# Side-chain variants of a minibinder against an NADPH-dependent FMN reductase-like protein

The binder covered a target surface in which an exposed helix, acidic in one part and rich in small nonpolar residues in the next, lay beside a largely hydrophobic loop. The site continued onto helices bearing charged and aromatic side chains. The target was an NADPH-dependent FMN reductase-like domain-containing protein from the Terrabacteria group, and the binder was a 92-residue helical minibinder.

Target sequence: MKFVAIAGTNKIGSTNRMLIEFIRSRYSYKADIEVLDISGLPVYSKVPEPEVPQCVLDLAQAISSSDGVIISTPEYDHSVPAVLMNALEWLSYGIHPFYNKPVLIVGASFGTLGTSRAQLHLRRMLDAPELHAFVLPSSEFLVDHSLQAFDDNGQLKDGKLTAKLDSMVDSFIELASAAGSVSPRQYEQEDMKRYAYVSSPDSPVYDEWRSARGSSAEDAA

Starting binder sequence: GDGDSDEDKERRRLRVQIFTLVYSRYIERMLNRFWARPDVDAAKFQRVRARAQAILREGVREYLDANPPNAEEFLPILLKYVARINELVAEN

Predicted complex (target, then binder):
Amino acid sequence: MKFVAIAGTNKIGSTNRMLIEFIRSRYSYKADIEVLDISGLPVYSKVPEPEVPQCVLDLAQAISSSDGVIISTPEYDHSVPAVLMNALEWLSYGIHPFYNKPVLIVGASFGTLGTSRAQLHLRRMLDAPELHAFVLPSSEFLVDHSLQAFDDNGQLKDGKLTAKLDSMVDSFIELASAAGSVSPRQYEQEDMKRYAYVSSPDSPVYDEWRSARGSSAEDAA
Amino acid sequence: GDGDSDEDKERRRLRVQIFTLVYSRYIERMLNRFWARPDVDAAKFQRVRARAQAILREGVREYLDANPPNAEEFLPILLKYVARINELVAEN
Repeated sequence: MKFVAIAGTNKIGSTNRMLIEFIRSRYSYKADIEVLDISGLPVYSKVPEPEVPQCVLDLAQAISSSDGVIISTPEYDHSVPAVLMNALEWLSYGIHPFYNKPVLIVGASFGTLGTSRAQLHLRRMLDAPELHAFVLPSSEFLVDHSLQAFDDNGQLKDGKLTAKLDSMVDSFIELASAAGSVSPRQYEQEDMKRYAYVSSPDSPVYDEWRSARGSSAEDAA
Repeated sequence: GDGDSDEDKERRRLRVQIFTLVYSRYIERMLNRFWARPDVDAAKFQRVRARAQAILREGVREYLDANPPNAEEFLPILLKYVARINELVAEN
């Protein structure tokens, strides 16, 4: 089982990067976890598909080929950081690697709230039709006082918090296993291009799908 | 122990949510593919959609009736009802 992990920041030394590395190390016996870098993405602009930057395509391919995504988000101004919103914008238009992709959301903040508002915002973004992710339901993982949360070896100090994370990762593995069993990941892009957009009139394939349904005689001409 | 019982209830509830999420997304996908078929009109689509929703409710009930907390029953029950959706679509 393979996951990819994203720290929702471009800041070196972020406690959200520490949380991602802790997760990767602790659960390495259950899943291969590759850490992805979103800091090098250009600012999103709507471009034709051949003009999509290669770093965006590489990111999309890594997510598409995974069994699930782990996102650790800081909270800037009660919200998801601009660098993470930028990544999601690139991955929500013309390319859709999050379509029916299992997602686990975690976060670490210096203060008392553990990024709780950013996690709600991120969950709402991932539910949008152009993303349409499988976010693990009824889950919230909050590391408060994050400058003091890790020991000198990068381990979480709080054993109860670690036990909660163990349970959440086990549930996430169950979600990823179930999703992969009913929809093998090699078909996710085809499903996305043809069927994910049927429910959204803004989808680039929506009109094409509707036209093909109604007019086989026109296709024959 | 008491703690195990409460933890078992929480894990069962979450597994029901996961079951429902994954299975309903599968049904949505299959119905979108079914609607795309040129031989499917609105009346046939609505009949198959209603049957698919009934099968979903049966699957959730069967999983809820399984002995908690039973991780061993999760995937077999899920795949059984996935197969029923596949048969429904193939028969129509």

All structures and outcomes were computed, so statements about binding describe predicted interface quality and lack experimental support. Each trial was compared with the template, the best design up to that point.

## 1. Tyr26 to His and Ala71 to Leu

For the variant with Tyr26 to His and Ala71 to Leu, predicted binding to the target improved. Ala71, on binder helix 3, had only grazed target Glu174, whereas the longer leucine rested against both Glu174 and Ser177. On helix 1, His26 kept the tyrosine's contact with target Val182. The pose shifted, bringing binder Trp35 to target Glu208 and binder Leu79 to target Ser181, while binder Ile18 left target Pro137. The added packing may explain the gain, although neither mutation was isolated. Both entered the template.

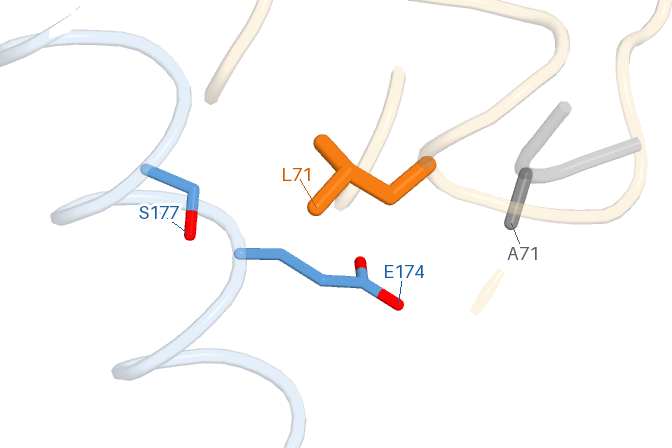
Ala71 to Leu beside target Glu174 and Ser177, with the old binder laid onto the new pose, the old side chain gray, the new one orange and target residues blue. The close-ups each come from a single predicted structure, whose polar contacts are dashed; the text goes by what most predictions agree on, which may be fewer bonds.

## 2. Arg11 to Tyr and Arg33 to Asp

Modelled binding under Arg11 to Tyr and Arg33 to Asp was severely impaired. On binder helix 1, Arg11 had formed a salt bridge with target Glu174 and a hydrogen bond with Ser171. Binder Arg33 had paired with target Asp191 and lain against Arg194. The variant could not be placed reliably, plausibly because two acidic sites lost positive partners at once.

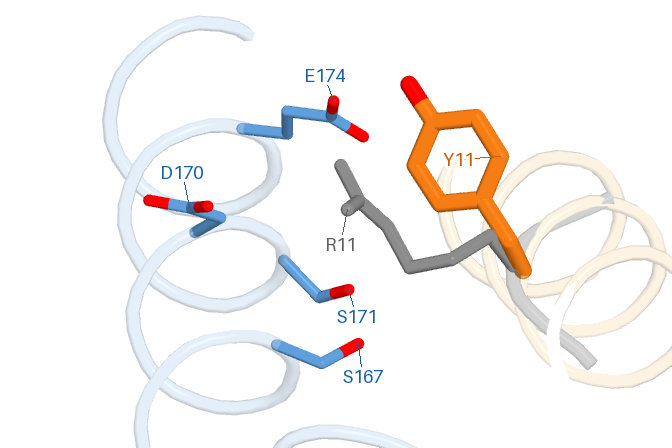
Arg11 to Tyr, laid onto the template pose, with target Ser167, Asp170, Ser171 and Glu174.

## 3. Arg11 to Glu and Leu75 to Gln

Predicted binding after Arg11 to Glu and Leu75 to Gln deteriorated sharply, and no dependable pose emerged. Glutamate at binder position 11 would be expected to repel target Glu174, the arginine's former partner. On helix 3, glutamine replaced a leucine that had covered target Ala178. Either mutation could have contributed.

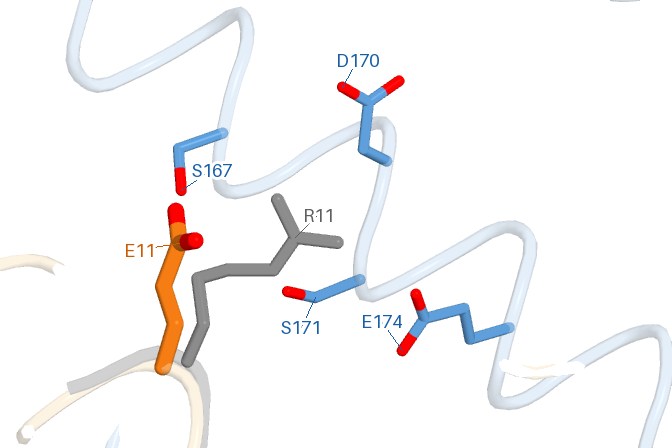
Arg11 to Glu, laid onto the template pose, with target Ser167, Asp170, Ser171 and Glu174.

## 4. Arg11 to Tyr and Leu21 to Trp

For the variant with Arg11 to Tyr and Leu21 to Trp, computed binding deteriorated greatly, leaving the pose uncertain. Tyrosine could not reproduce the salt bridge to target Glu174. Leu21, midway along binder helix 1, had sat against target loop residues Phe134 and Pro137, where an indole may have been too bulky. Every replacement of Arg11 had fared poorly, though always alongside another mutation.

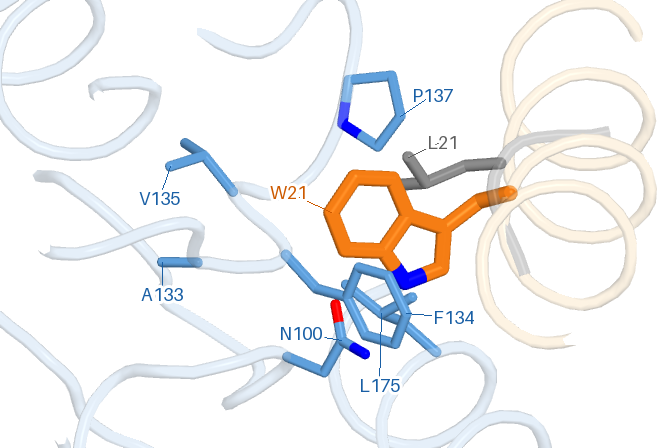
Leu21 to Trp, laid onto the template pose, with target residues including Phe134, Pro137 and Leu175.

## 5. Gln46 to Ala and Leu75 to Gln

Predicted binding under Gln46 to Ala and Leu75 to Gln was impaired. Position 46, on binder helix 2, had no consistent target contact before or after. Position 75 exchanged packing against target Ala178 for a hydrogen bond to Ser181, and binder Val22 reached target Ala179. The polar contact apparently did not repay the nonpolar one. Because this loss was milder than in trial 3, which shared Gln75, the charge reversal at position 11 probably added to that earlier decline.

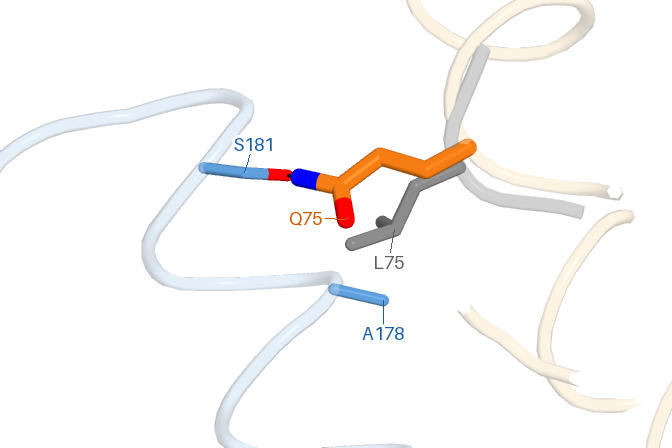
Leu75 to Gln with target Ala178 and Ser181.

## 6. His26 to Asn and Arg33 to Lys

Modelled binding after His26 to Asn and Arg33 to Lys deteriorated. Binder Asn26 still met target Val182, and Lys33 retained the salt bridge to target Asp191 but not the arginine's contact with target Arg194. The pose moved, separating binder Trp35 from target Glu208. Reduced packing may have been responsible, since the charge pairing survived.

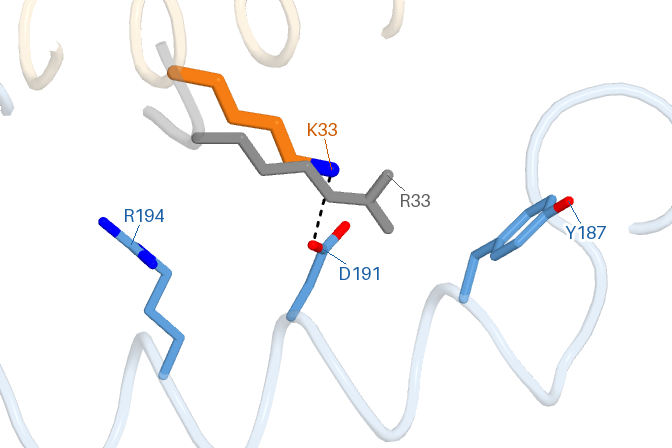
Arg33 to Lys with target Tyr187, Asp191 and Arg194.

## 7. Ile18 to Glu and Leu31 to Phe

For the variant with Ile18 to Glu and Leu31 to Phe, predicted binding deteriorated severely, and the binder could not be positioned with confidence. On helix 1, Ile18 had nestled against target Leu136 and Leu175, whereas Leu31 had no stable target contact. The cost of burying a carboxylate between leucines was the likelier cause, although an effect of Phe31 was not excluded.

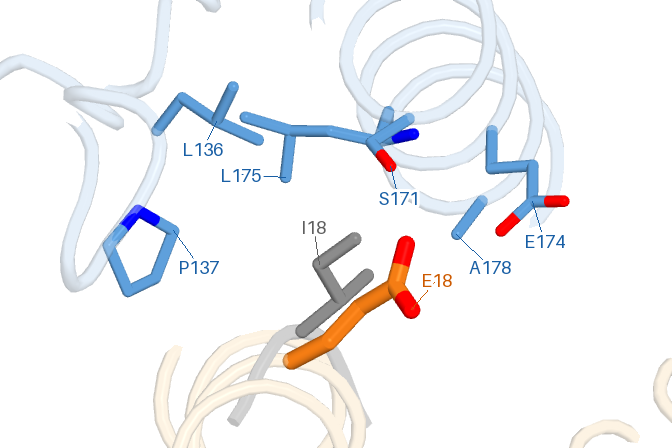
Ile18 to Glu, laid onto the template pose, with target residues including Leu136, Glu174 and Leu175.

## 8. Leu21 to Phe and Arg25 to Ala

Computed binding under Leu21 to Phe and Arg25 to Ala was impaired. From binder helix 1, Arg25 had hydrogen-bonded to target Asn100 and the backbone of His132 and Ala133, paired with Asp127, and lain against His132 and Phe134. Alanine kept only the Phe134 contact. Binder Phe21 touched target Pro137 but no longer Phe134, and binder Arg11 lost its hydrogen bond to target Ser171. Removal of the guanidinium network probably contributed to the decline.

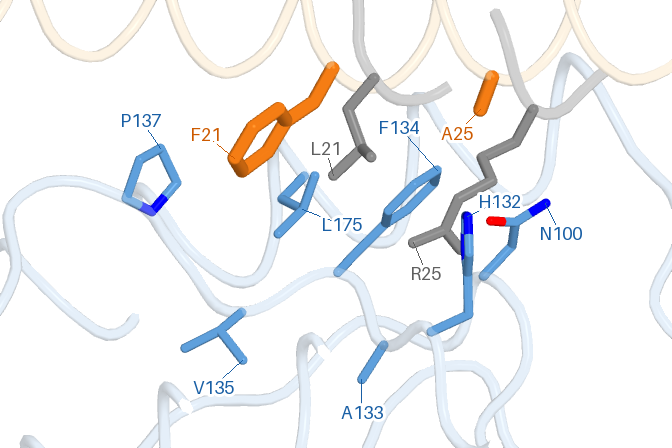
Arg25 to Ala and Leu21 to Phe with target residues including Asn100, His132, Phe134 and Pro137.

## 9. Leu14 to Ile and Asn32 to Met

Predicted binding after Leu14 to Ile and Asn32 to Met improved greatly. Late in binder helix 1, Asn32 had touched target Val198 and hydrogen-bonded to Trp209. The longer, flexible methionine settled among target Asp191, Arg194, Tyr195 and Trp209, whose aromatic rings and aliphatic segments suit a nonpolar partner. Binder Ile14 only brushed target Leu136, Pro137 and Ser171, where leucine had packed, but binder Arg11 gained contact with target Ser167 and binder Ile18 regained target Pro137. The contacts pointed toward Met32, though its effect was not isolated. Both mutations were carried forward.

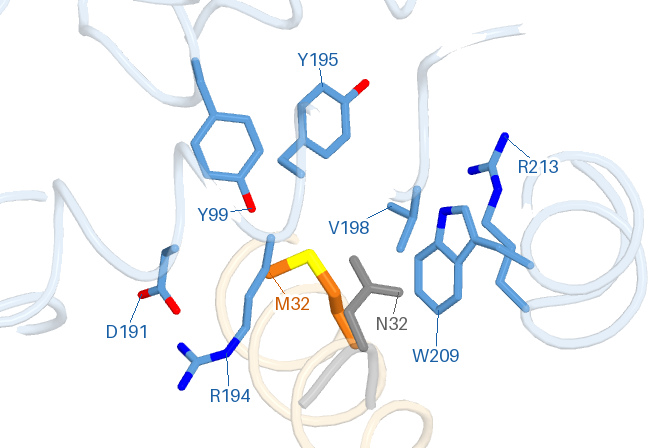
Asn32 to Met with target residues including Asp191, Arg194, Tyr195 and Trp209.

## 10. His26 to Trp and Leu71 to Tyr

For the variant with His26 to Trp and Leu71 to Tyr, modelled binding deteriorated markedly. Binder Trp26 stayed on target Val182. Where Leu71 had touched target Ser177, tyrosine contacted both Ser177 and Ala178 and hydrogen-bonded to their backbone. Binder Arg29 also gained a hydrogen bond to target Ser183. However, binder Arg11, Arg33 and Leu75 lost packing against target Ser167, Arg194 and Ala178, respectively, suggesting that the larger rings disturbed the wider fit.

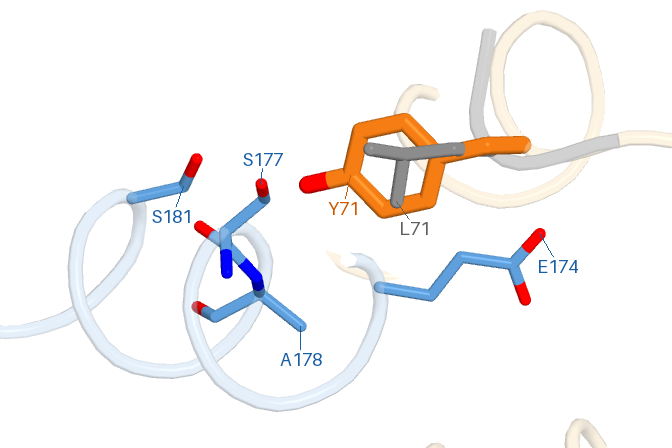
Leu71 to Tyr with target Glu174, Ser177, Ala178 and Ser181.

## 11. Leu21 to Gln and Arg25 to Lys

Predicted binding under Leu21 to Gln and Arg25 to Lys was severely impaired, with no trustworthy pose. Both original binder residues had leaned on target Phe134. Glutamine offered that ring a more polar neighbor, while lysine, despite its charge, probably could not span the arginine's hydrogen bonds to target Asn100, His132 and Ala133.

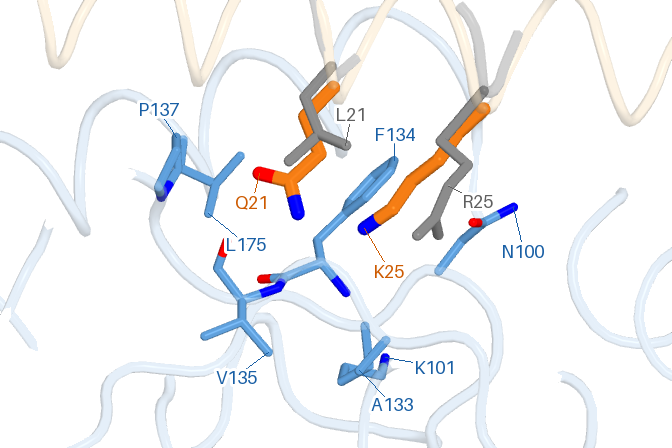
Arg25 to Lys and Leu21 to Gln, laid onto the template pose, with target residues including Asn100, Ala133 and Phe134.

## 12. Ile27 to Val and Phe74 to Met

Computed binding after Ile27 to Val and Phe74 to Met improved. Position 27, on binder helix 1, made no persistent target contact in either form. On helix 3, Phe74 had rested on target Ala178, whereas methionine only skimmed Glu174 and Ala178. Binder Val22 gained target Ala179, and binder Ile18 lost target Pro137. These contacts did not clearly explain the gain. Both mutations joined the template.

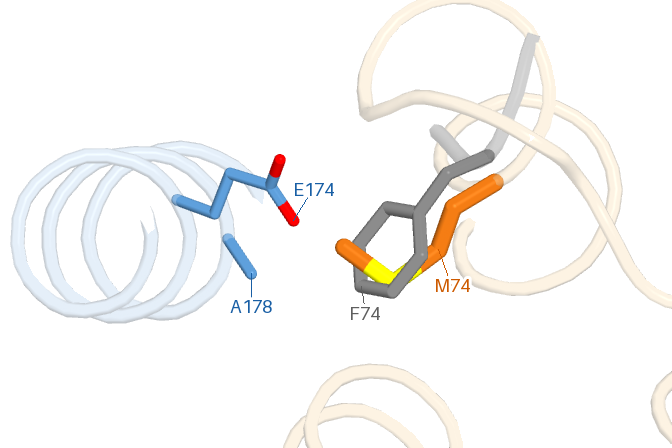
Phe74 to Met with target Glu174 and Ala178.

## 13. Met32 to Ile and Trp35 to Ala

For the variant with Met32 to Ile and Trp35 to Ala, predicted binding persisted essentially unchanged. Binder Ile32 kept target Arg194, Tyr195 and Trp209 but lost Asp191. One turn along, Ala35 met target Val198 in place of Trp209 and Ala212. Binder helix 2 gave up contacts with target Ala212 and Arg213 and gained others with Val205 and Glu208, while binder Ala36 reached target Arg194. These exchanges may have balanced out. The template was retained.

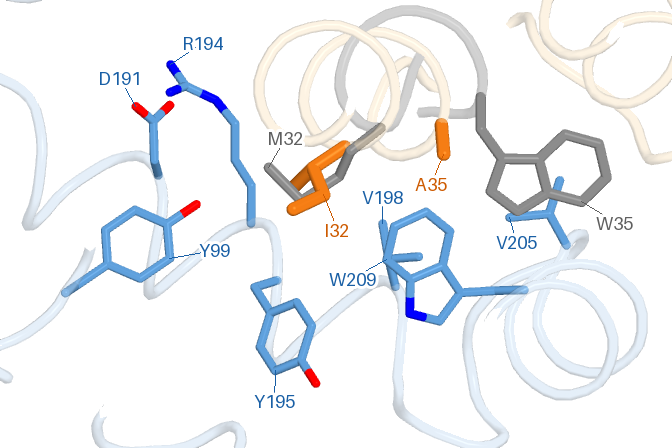
Met32 to Ile and Trp35 to Ala with target residues including Arg194, Tyr195, Val198 and Trp209.

## 14. Ile14 to Ala and Arg25 to Lys

Modelled binding under Ile14 to Ala and Arg25 to Lys was impaired. Binder position 14 made only marginal contact either way. Lys25 still lay against target His132 and Phe134, but lost the arginine's hydrogen bonds and sat near the like charge of target Arg213. Binder Ile18 gained contacts, Trp35 changed partners, and Arg49 released target Arg213. The result suggested that charge alone was insufficient at position 25, and that Gln21 had deepened the loss in trial 11.

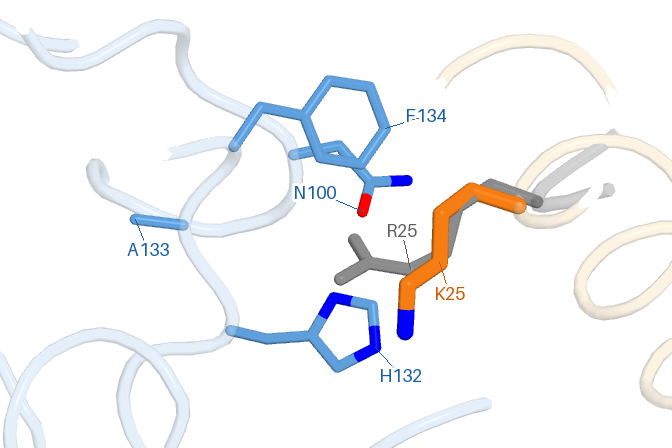
Arg25 to Lys with target Asn100, His132, Ala133 and Phe134.

## 15. Arg15 to His and Leu79 to Val

Predicted binding after Arg15 to His and Leu79 to Val deteriorated sharply. On binder helix 1, the mostly neutral histidine touched and hydrogen-bonded to target Glu174, but the salt bridge was gone. On helix 3, the shorter valine no longer reached target Ser181. Binder Trp35 also lost target Trp209 and Ala212, and binder Arg49 lost its hydrogen bond to the target Arg213 backbone. Either mutation may have loosened these distant contacts.

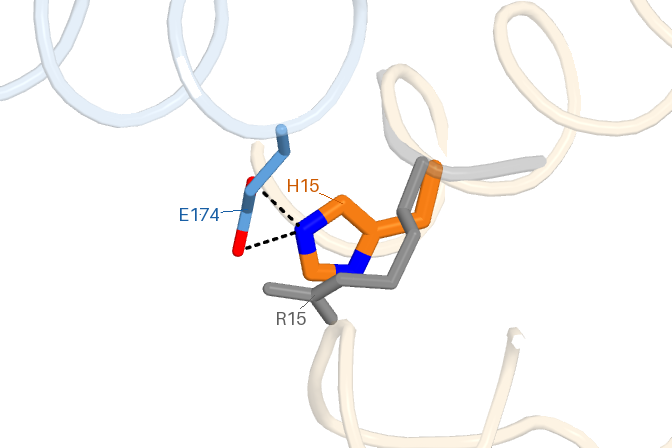
Arg15 to His with target Glu174.

## Final design and target preferences

The best design came from trial 12. It carried Leu14 to Ile, Tyr26 to His, Ile27 to Val, Asn32 to Met, Ala71 to Leu and Phe74 to Met. Its interface was modelled with confidence, and its predicted binding far exceeded that of the start.

Final binder sequence: GDGDSDEDKERRRIRVQIFTLVYSRHVERMLMRFWARPDVDAAKFQRVRARAQAILREGVREYLDANPPNLEEMLPILLKYVARINELVAEN

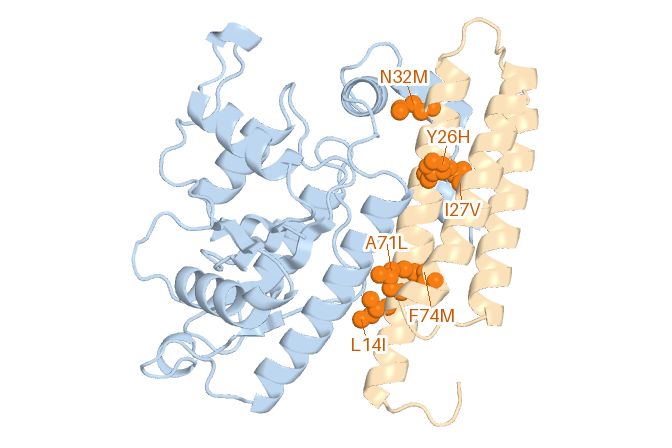
The final complex, with the target pale blue, the binder pale orange and side chains that differ from the start as orange spheres.

Because mutations came in pairs, preferences at single positions remained inferences. The predictions favored a binder whose first helix carried most of the interface, with arginines at 11 and 15 facing target Glu174, at 33 facing target Asp191, and at 25 bonding to target Asn100 and the His132 and Ala133 backbone. Between them, they favored nonpolar side chains: binder Ile18 against target Leu136 and Leu175, binder Leu21 against target Phe134, and methionine, or possibly isoleucine, at 32 against target Tyr195 and Trp209. On helix 3, leucines at 71, 75 and 79 suited the target helix running from Glu174 to Ser181.

The predictions disfavored variants that replaced those arginines, even with lysine at 25 or 33, put polar residues at 18, 21 or 75, shortened Leu79, or introduced bulkier rings at 21, 26 and 71.